The target is a bacterial thioredoxin-dependent peroxiredoxin.

Target sequence: MAISLKEGDKAIDFTLPVSENESVSLKDFKGKNVILYFYPKDNTPGCTTQAKNFRDHMLKFKELNTEIIGVSKDDLKSHGKFSGEHCLPFRIASDYESDVCEQYGVWEQKSFMGRKYMGITRSTFLIDKEGTIRKIWPEVSVKTHIDEVLKEIKKL

Starting nanobody, numbered sequentially along the chain: QVQLVESGGGSVQAGGSLRLSCAASGTDLDDLQMGWFRQAPGKEREGVAALDAEYDIKYYADSVKGRFTVSLDNAKNTVYLQMNSLKPEDTALYYCAAGRSSTLRSSSYPPRYYWGQGTQVTVSA

The two are predicted to dock like this:
Amino acid sequence: MAISLKEGDKAIDFTLPVSENESVSLKDFKGKNVILYFYPKDNTPGCTTQAKNFRDHMLKFKELNTEIIGVSKDDLKSHGKFSGEHCLPFRIASDYESDVCEQYGVWEQKSFMGRKYMGITRSTFLIDKEGTIRKIWPEVSVKTHIDEVLKEIKKL
Amino acid sequence: QVQLVESGGGSVQAGGSLRLSCAASGTDLDDLQMGWFRQAPGKEREGVAALDAEYDIKYYADSVKGRFTVSLDNAKNTVYLQMNSLKPEDTALYYCAAGRSSTLRSSSYPPRYYWGQGTQVTVSA
């Protein structure tokens, strides 16, 4: 399965839990830019670096009227640990019991050393204040990503 | 340029242990995914153990499950293969390989691996 969404499309709305008592819906962010990013798994090296990079640039995102939502298929217990251990100031939502990753086309069959398994391809969607997708990174390189994201937000 | 340097091979009696190391260098692999392969004389190369750290997945060939353990030290950019309860059948040239998991749409499809030169493991009866 591959990403079929294009720049100019309306982002797919969803409701996902962020804690036992709180959920997040994409439509609640109308009027703000949204960085919706999908990552493979909590507390792995690349995912930790990516989350910390977003955290360490939160003031710049706030200045650009931009909210960040991370999504993985980890459960809420895992997210709570991950967020707490790294002091993440943005929401990470659990797709453990849902199919938002599938709807965005980022849940794919992976192959490594002849083994096949399902996984999230690290992807980011820049969504504007009207809910329109303005940029897609379908296969993110963590090292350069923050600079690329900030550059694209400034063009809005 | 990516380089993989294996070490830790040698000779050991059956029932013994060895720890192989594979130090990776090069500036192009931020998400290093590494595995161990082995090849005995006259046989095809076979996958022994692998670690996909991005998904927290470890894989072992049936012939080594429960005896071998793969691990990664991110700070040293080094993957290890701990080999316990060694058998004469484990005698082979052991290679470290690095690469990325891939999909049909990935820029890394079909996957390409970087290979070390290998380290010899010899297990005597």

Every structure and binding outcome here is computed, and none is measured.

## Step 1: Positions 53 and 54

With p.Ala53Pro and p.Glu54Asp in CDR2, the nanobody is predicted to be a stronger binder. Position 53 still only grazes the target. Asp54, like the glutamate, rests on the target's Pro40, makes a backbone hydrogen bond to Thr44 and forms a salt bridge with Arg122. Proline may stiffen the loop, or the shorter acid may fit better. We carry both forward.

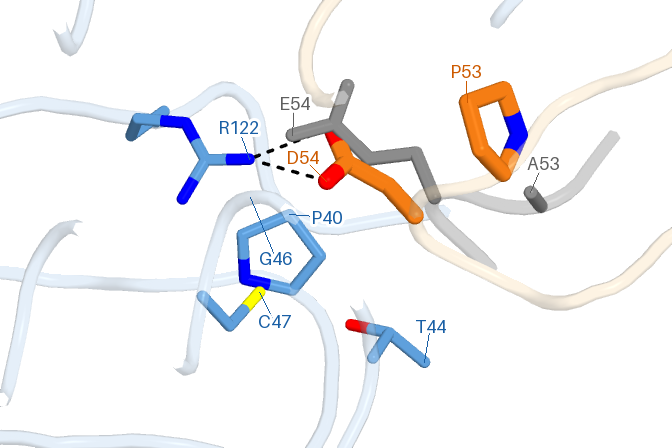
Here are p.Glu54Asp and p.Ala53Pro near the target's Pro40, Thr44 and Arg122, with old side chains gray, new ones orange and target residues blue. Each close-up shows one of several predicted models, with close polar atoms joined by dashes; only those that persist from model to model count as bonds in the text.

## Step 2: Positions 33 and 54

The predicted effect of p.Gln33Ile in CDR1 with p.Asp54Glu is strongly unfavorable. Ile33 still packs against the target's Phe112, and Glu54 keeps its partners. But the pose shifts, and the binder's Asp30 leaves the target's Pro45 and Gly46. Either replacement could be responsible, and we keep neither.

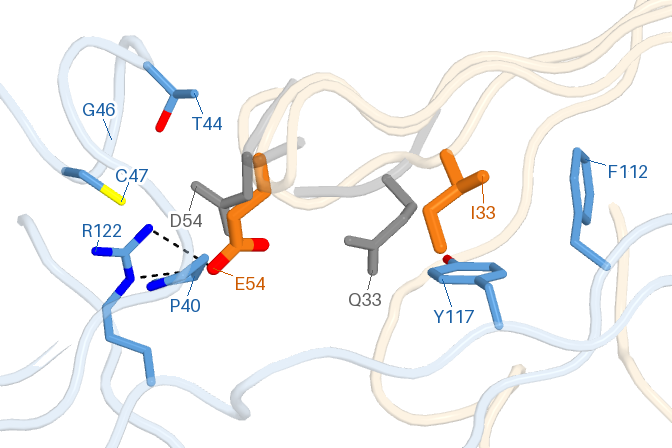
We see p.Asp54Glu and p.Gln33Ile with the target's Arg122, Phe112 and Tyr117.

## Step 3: Positions 52, 100 and 102

With p.Asp52Asn in CDR2, plus p.Arg100Tyr and p.Ser102Gly in CDR3, the model suggests much less avid binding. Asn52 keeps the hydrogen bond to the target's Tyr117 but loses the packing, while Gly102 preserves the backbone bond to Ser111. Tyr100 hardly reaches the target's Glu139, whose negative charge plausibly suits arginine better.

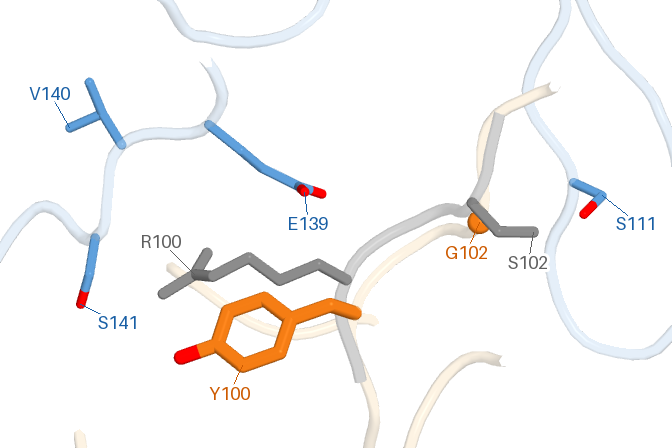
This shows p.Ser102Gly and p.Arg100Tyr near the target's Ser111 and Glu139.

## Step 4: Positions 26, 55 and 109

Against the best design so far, p.Gly26Asn, p.Tyr55Lys and p.Tyr109Val likely lose heavily on predicted binding. No reliable pose emerges, so we can only read the old contacts. Gly26 in CDR1 has no lasting partner, and Tyr109 in CDR3 rests on the target's Pro138. Tyr55 in CDR2 lies against the target's Pro40, Lys41 and Gly119 and hydrogen-bonds to the Ile120 backbone. Trading that ring for a positive charge beside Lys41 is a plausible culprit.

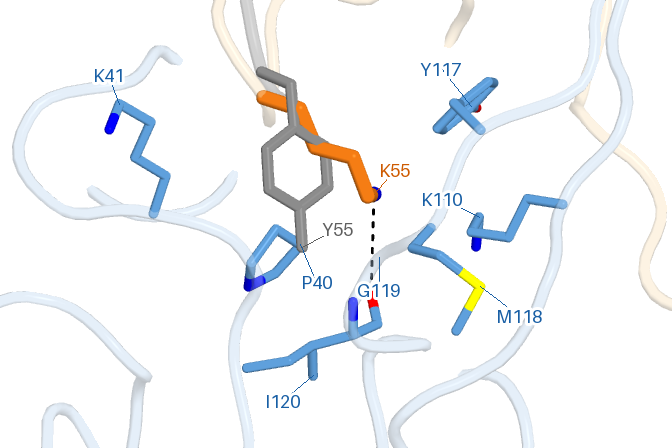
Here is p.Tyr55Lys among the target's Pro40, Lys41, Gly119 and Ile120.

## Step 5: Positions 100 and 103

The variant with p.Arg100Lys and p.Thr103Ala, both in CDR3, is predicted to be a weaker binder. Ala103 keeps threonine's contact with the target's Glu108, but Lys100 only brushes Glu139. Positive charge alone may not substitute for arginine's broad, flat tip.

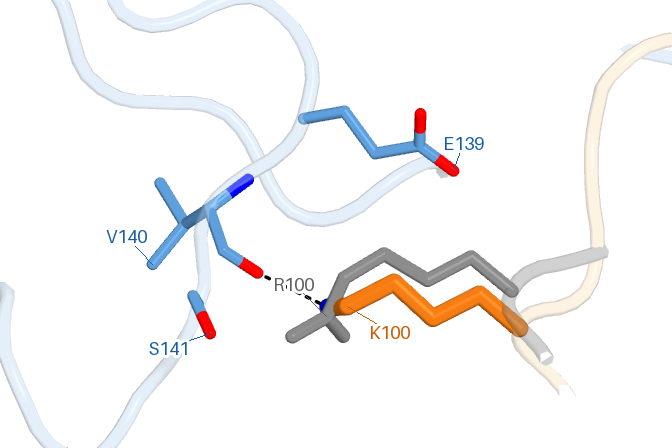
We see p.Arg100Lys beside the target's Glu139, Val140 and Ser141.

## Step 6: Positions 54 and 104

For p.Asp54Glu with p.Leu104Thr in CDR3, the computed effect is very unfavorable. Leu104 has only a faint contact with the target's Gln109 to lose. Glu54 keeps its salt bridge but drops the bond to the target's Thr44, and the binder's Asp31 lets go of the target's Val142. The longer acid may be displacing nearby contacts.

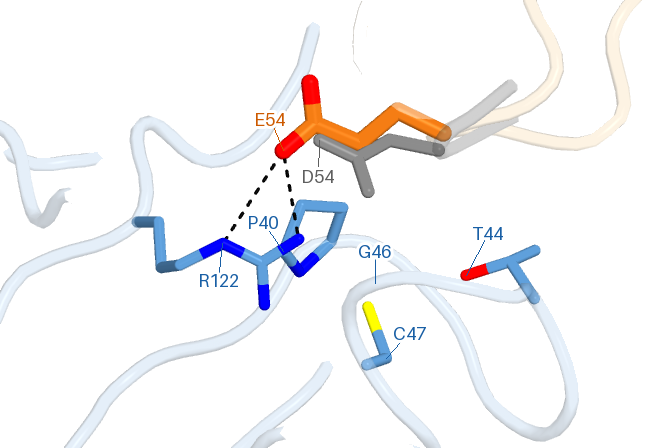
This shows p.Asp54Glu with the target's Pro40, Thr44 and Arg122.

## Step 7: Positions 50 and 109

With p.Ala50Leu in CDR2 and p.Tyr109Glu, the modelled nanobody may well bind less avidly. Leu50 adds the target's Arg115 to alanine's partners, Phe112 and Met113, while Glu109 gives up the ring's packing on Pro138. Losing that nonpolar contact could outweigh the gain, or leucine could crowd its site.

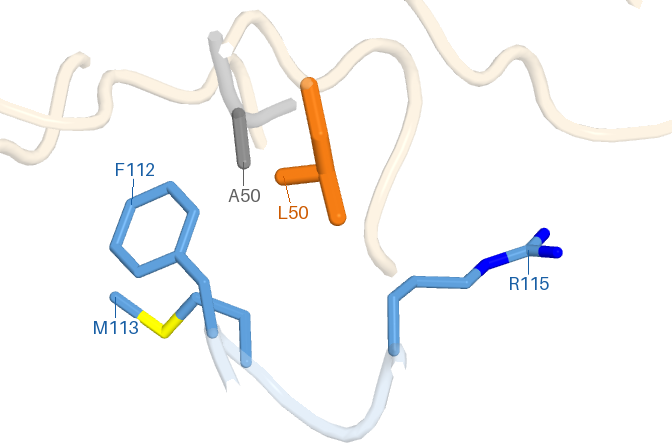
Here is p.Ala50Leu beside the target's Phe112, Met113 and Arg115.

## Step 8: Positions 30 and 106

Together, p.Asp30Ile in CDR1 and p.Ser106Thr in CDR3 likely win on predicted binding. Ile30 gives up hydrogen bonds to the target's Gly46 and Thr49 but still packs against Pro45 and Gly46. A hydrophobic side chain may suit this surface because it avoids stripping water from a charge. Thr106 just grazes the target's Ala2, where serine has no steady partner. Both join the best design so far.

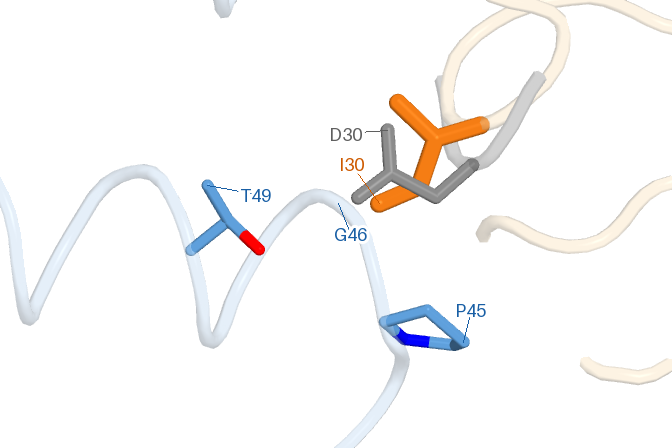
We see p.Asp30Ile near the target's Pro45, Gly46 and Thr49.

## Step 9: Positions 30 and 106 again

The variant with p.Ile30Pro and p.Thr106Ile is predicted to be a far weaker binder. Pro30 loses the target's Gly46 and scarcely meets Pro45, while Ile106 loses the faint touch on Ala2. Hydrophobicity alone seems insufficient at position 30, where proline reaches less far and constrains the backbone.

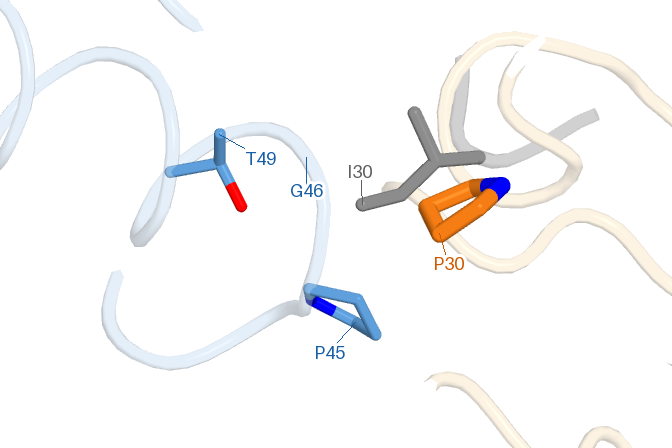
This shows p.Ile30Pro near the target's Pro45, Gly46 and Thr49.

## Step 10: Positions 54 and 101

The predicted effect of p.Asp54Glu with p.Ser101Gly in CDR3 is sharply unfavorable. Glu54 keeps aspartate's contacts, but Gly101 loses serine's hydrogen bond to the backbone of the target's Ser111 and may loosen the loop. Restoring glutamate has now accompanied a large setback with different partners, which hints at a preference for aspartate without isolating it.

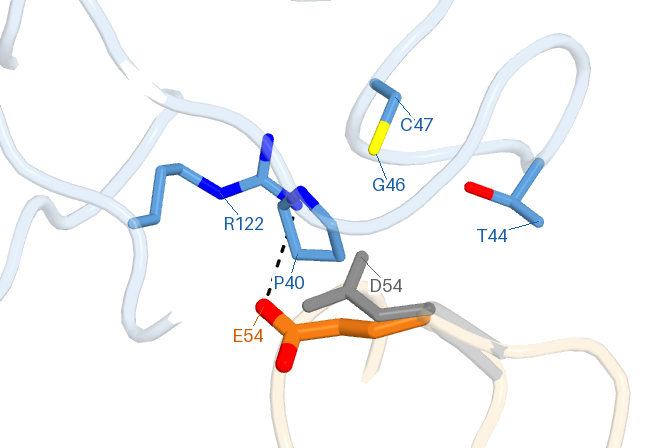
Here is p.Asp54Glu with the target's Pro40, Thr44 and Arg122.

## Step 11: Positions 53 and 113

With p.Pro53Arg and p.Tyr113Asn, the model suggests less avid binding. Arg53, like proline, only skims the target's Thr44 and Pro45. In CDR3, Asn113 loses tyrosine's packing against the target's Phe112, probably because a small amide cannot replace an aromatic face.

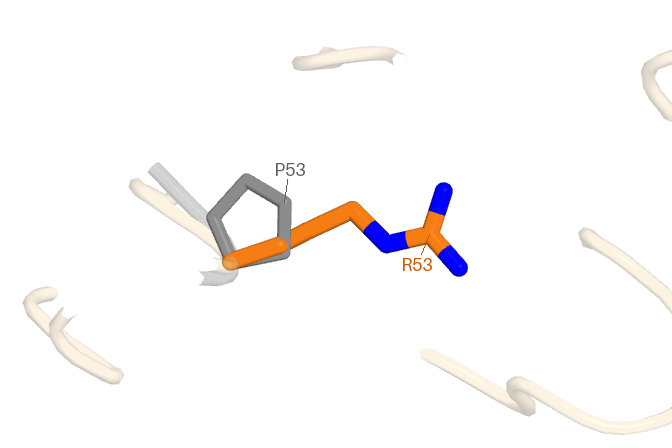
We see p.Pro53Arg, with no target residue close enough to draw.

## Step 12: Positions 33 and 112

Against the best design so far, p.Gln33Asn with p.Arg112Phe in CDR3 likely ties on predicted binding. The shorter Asn33 still meets the target's Phe112 but loses the hydrogen bond to Tyr117. The binder's new Phe112 packs against the target's Met113, where arginine has no lasting contact. Loss and gain may cancel, and we keep neither replacement.

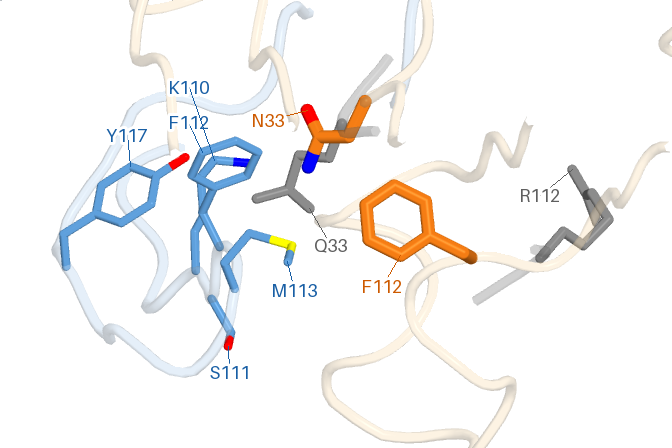
This shows p.Gln33Asn and p.Arg112Phe with the target's Phe112, Met113 and Tyr117.

## Step 13: Positions 53 and 54 again

The variant with p.Pro53Tyr and p.Asp54His is predicted to be a much weaker binder. Tyr53 gains no real contact from its bulk. His54 stays on the target's Pro40 but loses both the Thr44 bond and the Arg122 salt bridge, suggesting that this site favors a negative charge.

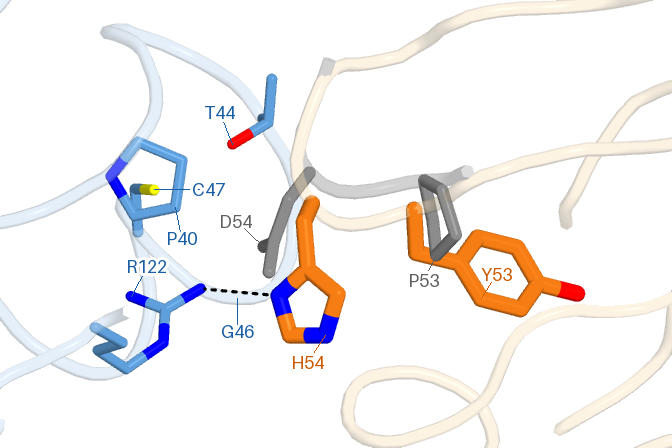
Here are p.Asp54His and p.Pro53Tyr near the target's Pro40, Thr44 and Arg122.

## Step 14: Positions 52 and 109

For p.Asp52Arg with p.Tyr109Val, the computed effect is unfavorable. Arg52 keeps the hydrogen bond to the target's Tyr117, but its packing moves to Phe112, and the binder's Gln33 loses its own bond to Tyr117. Val109 no longer reaches the target's Pro138. Either the bulkier arginine or the missing ring could explain the decline.

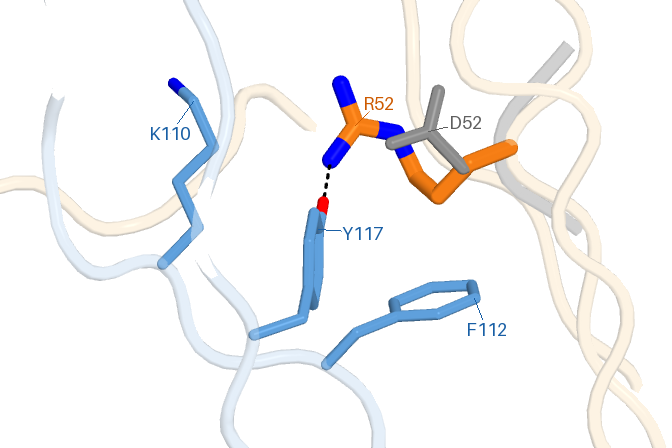
We see p.Asp52Arg beside the target's Lys110, Phe112 and Tyr117.

## Step 15: Positions 55 and 59

With p.Tyr55Trp and p.Tyr59Asp in CDR2, the modelled nanobody may well bind far less avidly. Trp55 keeps tyrosine's packing and adds the target's Tyr117, but loses the hydrogen bonds to the backbone of Pro40 and Ile120. That points to a role for tyrosine's hydroxyl. However, Asp59 also all but loses contact with the target's Arg115, despite the complementary charge.

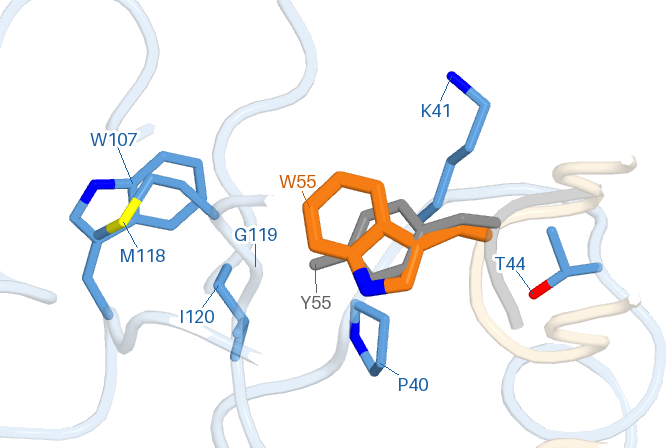
This shows p.Tyr55Trp among the target's Pro40, Lys41, Gly119 and Ile120.

## Step 16: Positions 28, 57 and 105

Together, p.Asp28Glu, p.Ile57Leu and p.Arg105Asp likely win on predicted binding. In CDR1, the longer Glu28 turns simple packing with the target's Lys143 into a salt bridge. In CDR2, Leu57 keeps the target's Tyr117 and also reaches Phe112. In CDR3, Asp105 gives up arginine's salt bridge to the target's Glu108, which seems dispensable here. We cannot divide the credit, and all three are kept.

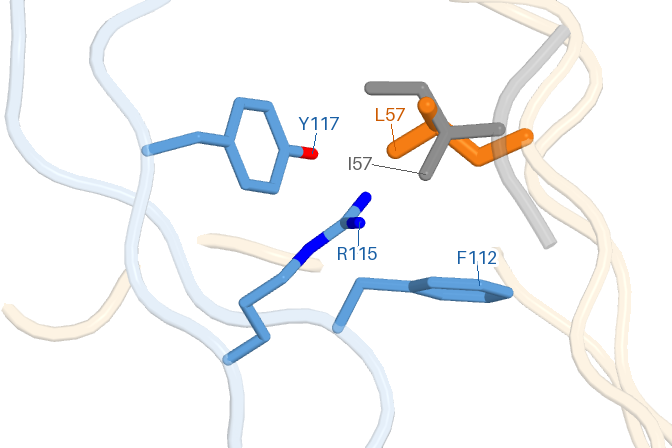
Here is p.Ile57Leu beside the target's Phe112, Arg115 and Tyr117.

## What the target wants

The overall best design combines steps 1, 8 and 16. It is predicted to bind far better than the start, with a confidently modelled interface.

Final sequence: QVQLVESGGGSVQAGGSLRLSCAASGTELIDLQMGWFRQAPGKEREGVAALDPDYDLKYYADSVKGRFTVSLDNAKNTVYLQMNSLKPEDTALYYCAAGRSSTLDTSSYPPRYYWGQGTQVTVSA

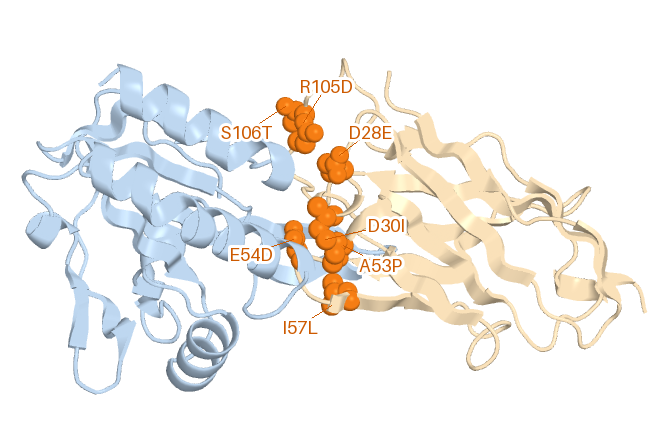
The final complex has the target pale blue, the binder pale orange, and side chains that differ from the start as orange spheres.

Because replacements always come in groups, these preferences are inferences. In CDR2, the predictions favor proline at 53, a short acid at 54 facing the target's Arg122, and tyrosine at 55, offering both a ring and a hydroxyl for the target's backbone. Around the target's Phe112, Met113 and Tyr117, they favor nonpolar packing from the binder's Ala50, Leu57 and Tyr59, with hydrogen bonds from Gln33 and Asp52.

In CDR1, they favor a long acid at 28 for the target's Lys143 and a branched hydrophobe at 30 against Pro45 and Gly46. In CDR3, they favor arginine at 100 for the target's Glu139 and serine at 101 near Ser111.

They argue against proline at 30, lengthening or neutralizing the acid at 54, and removing the binder's tyrosines at 55, 59, 109 or 113.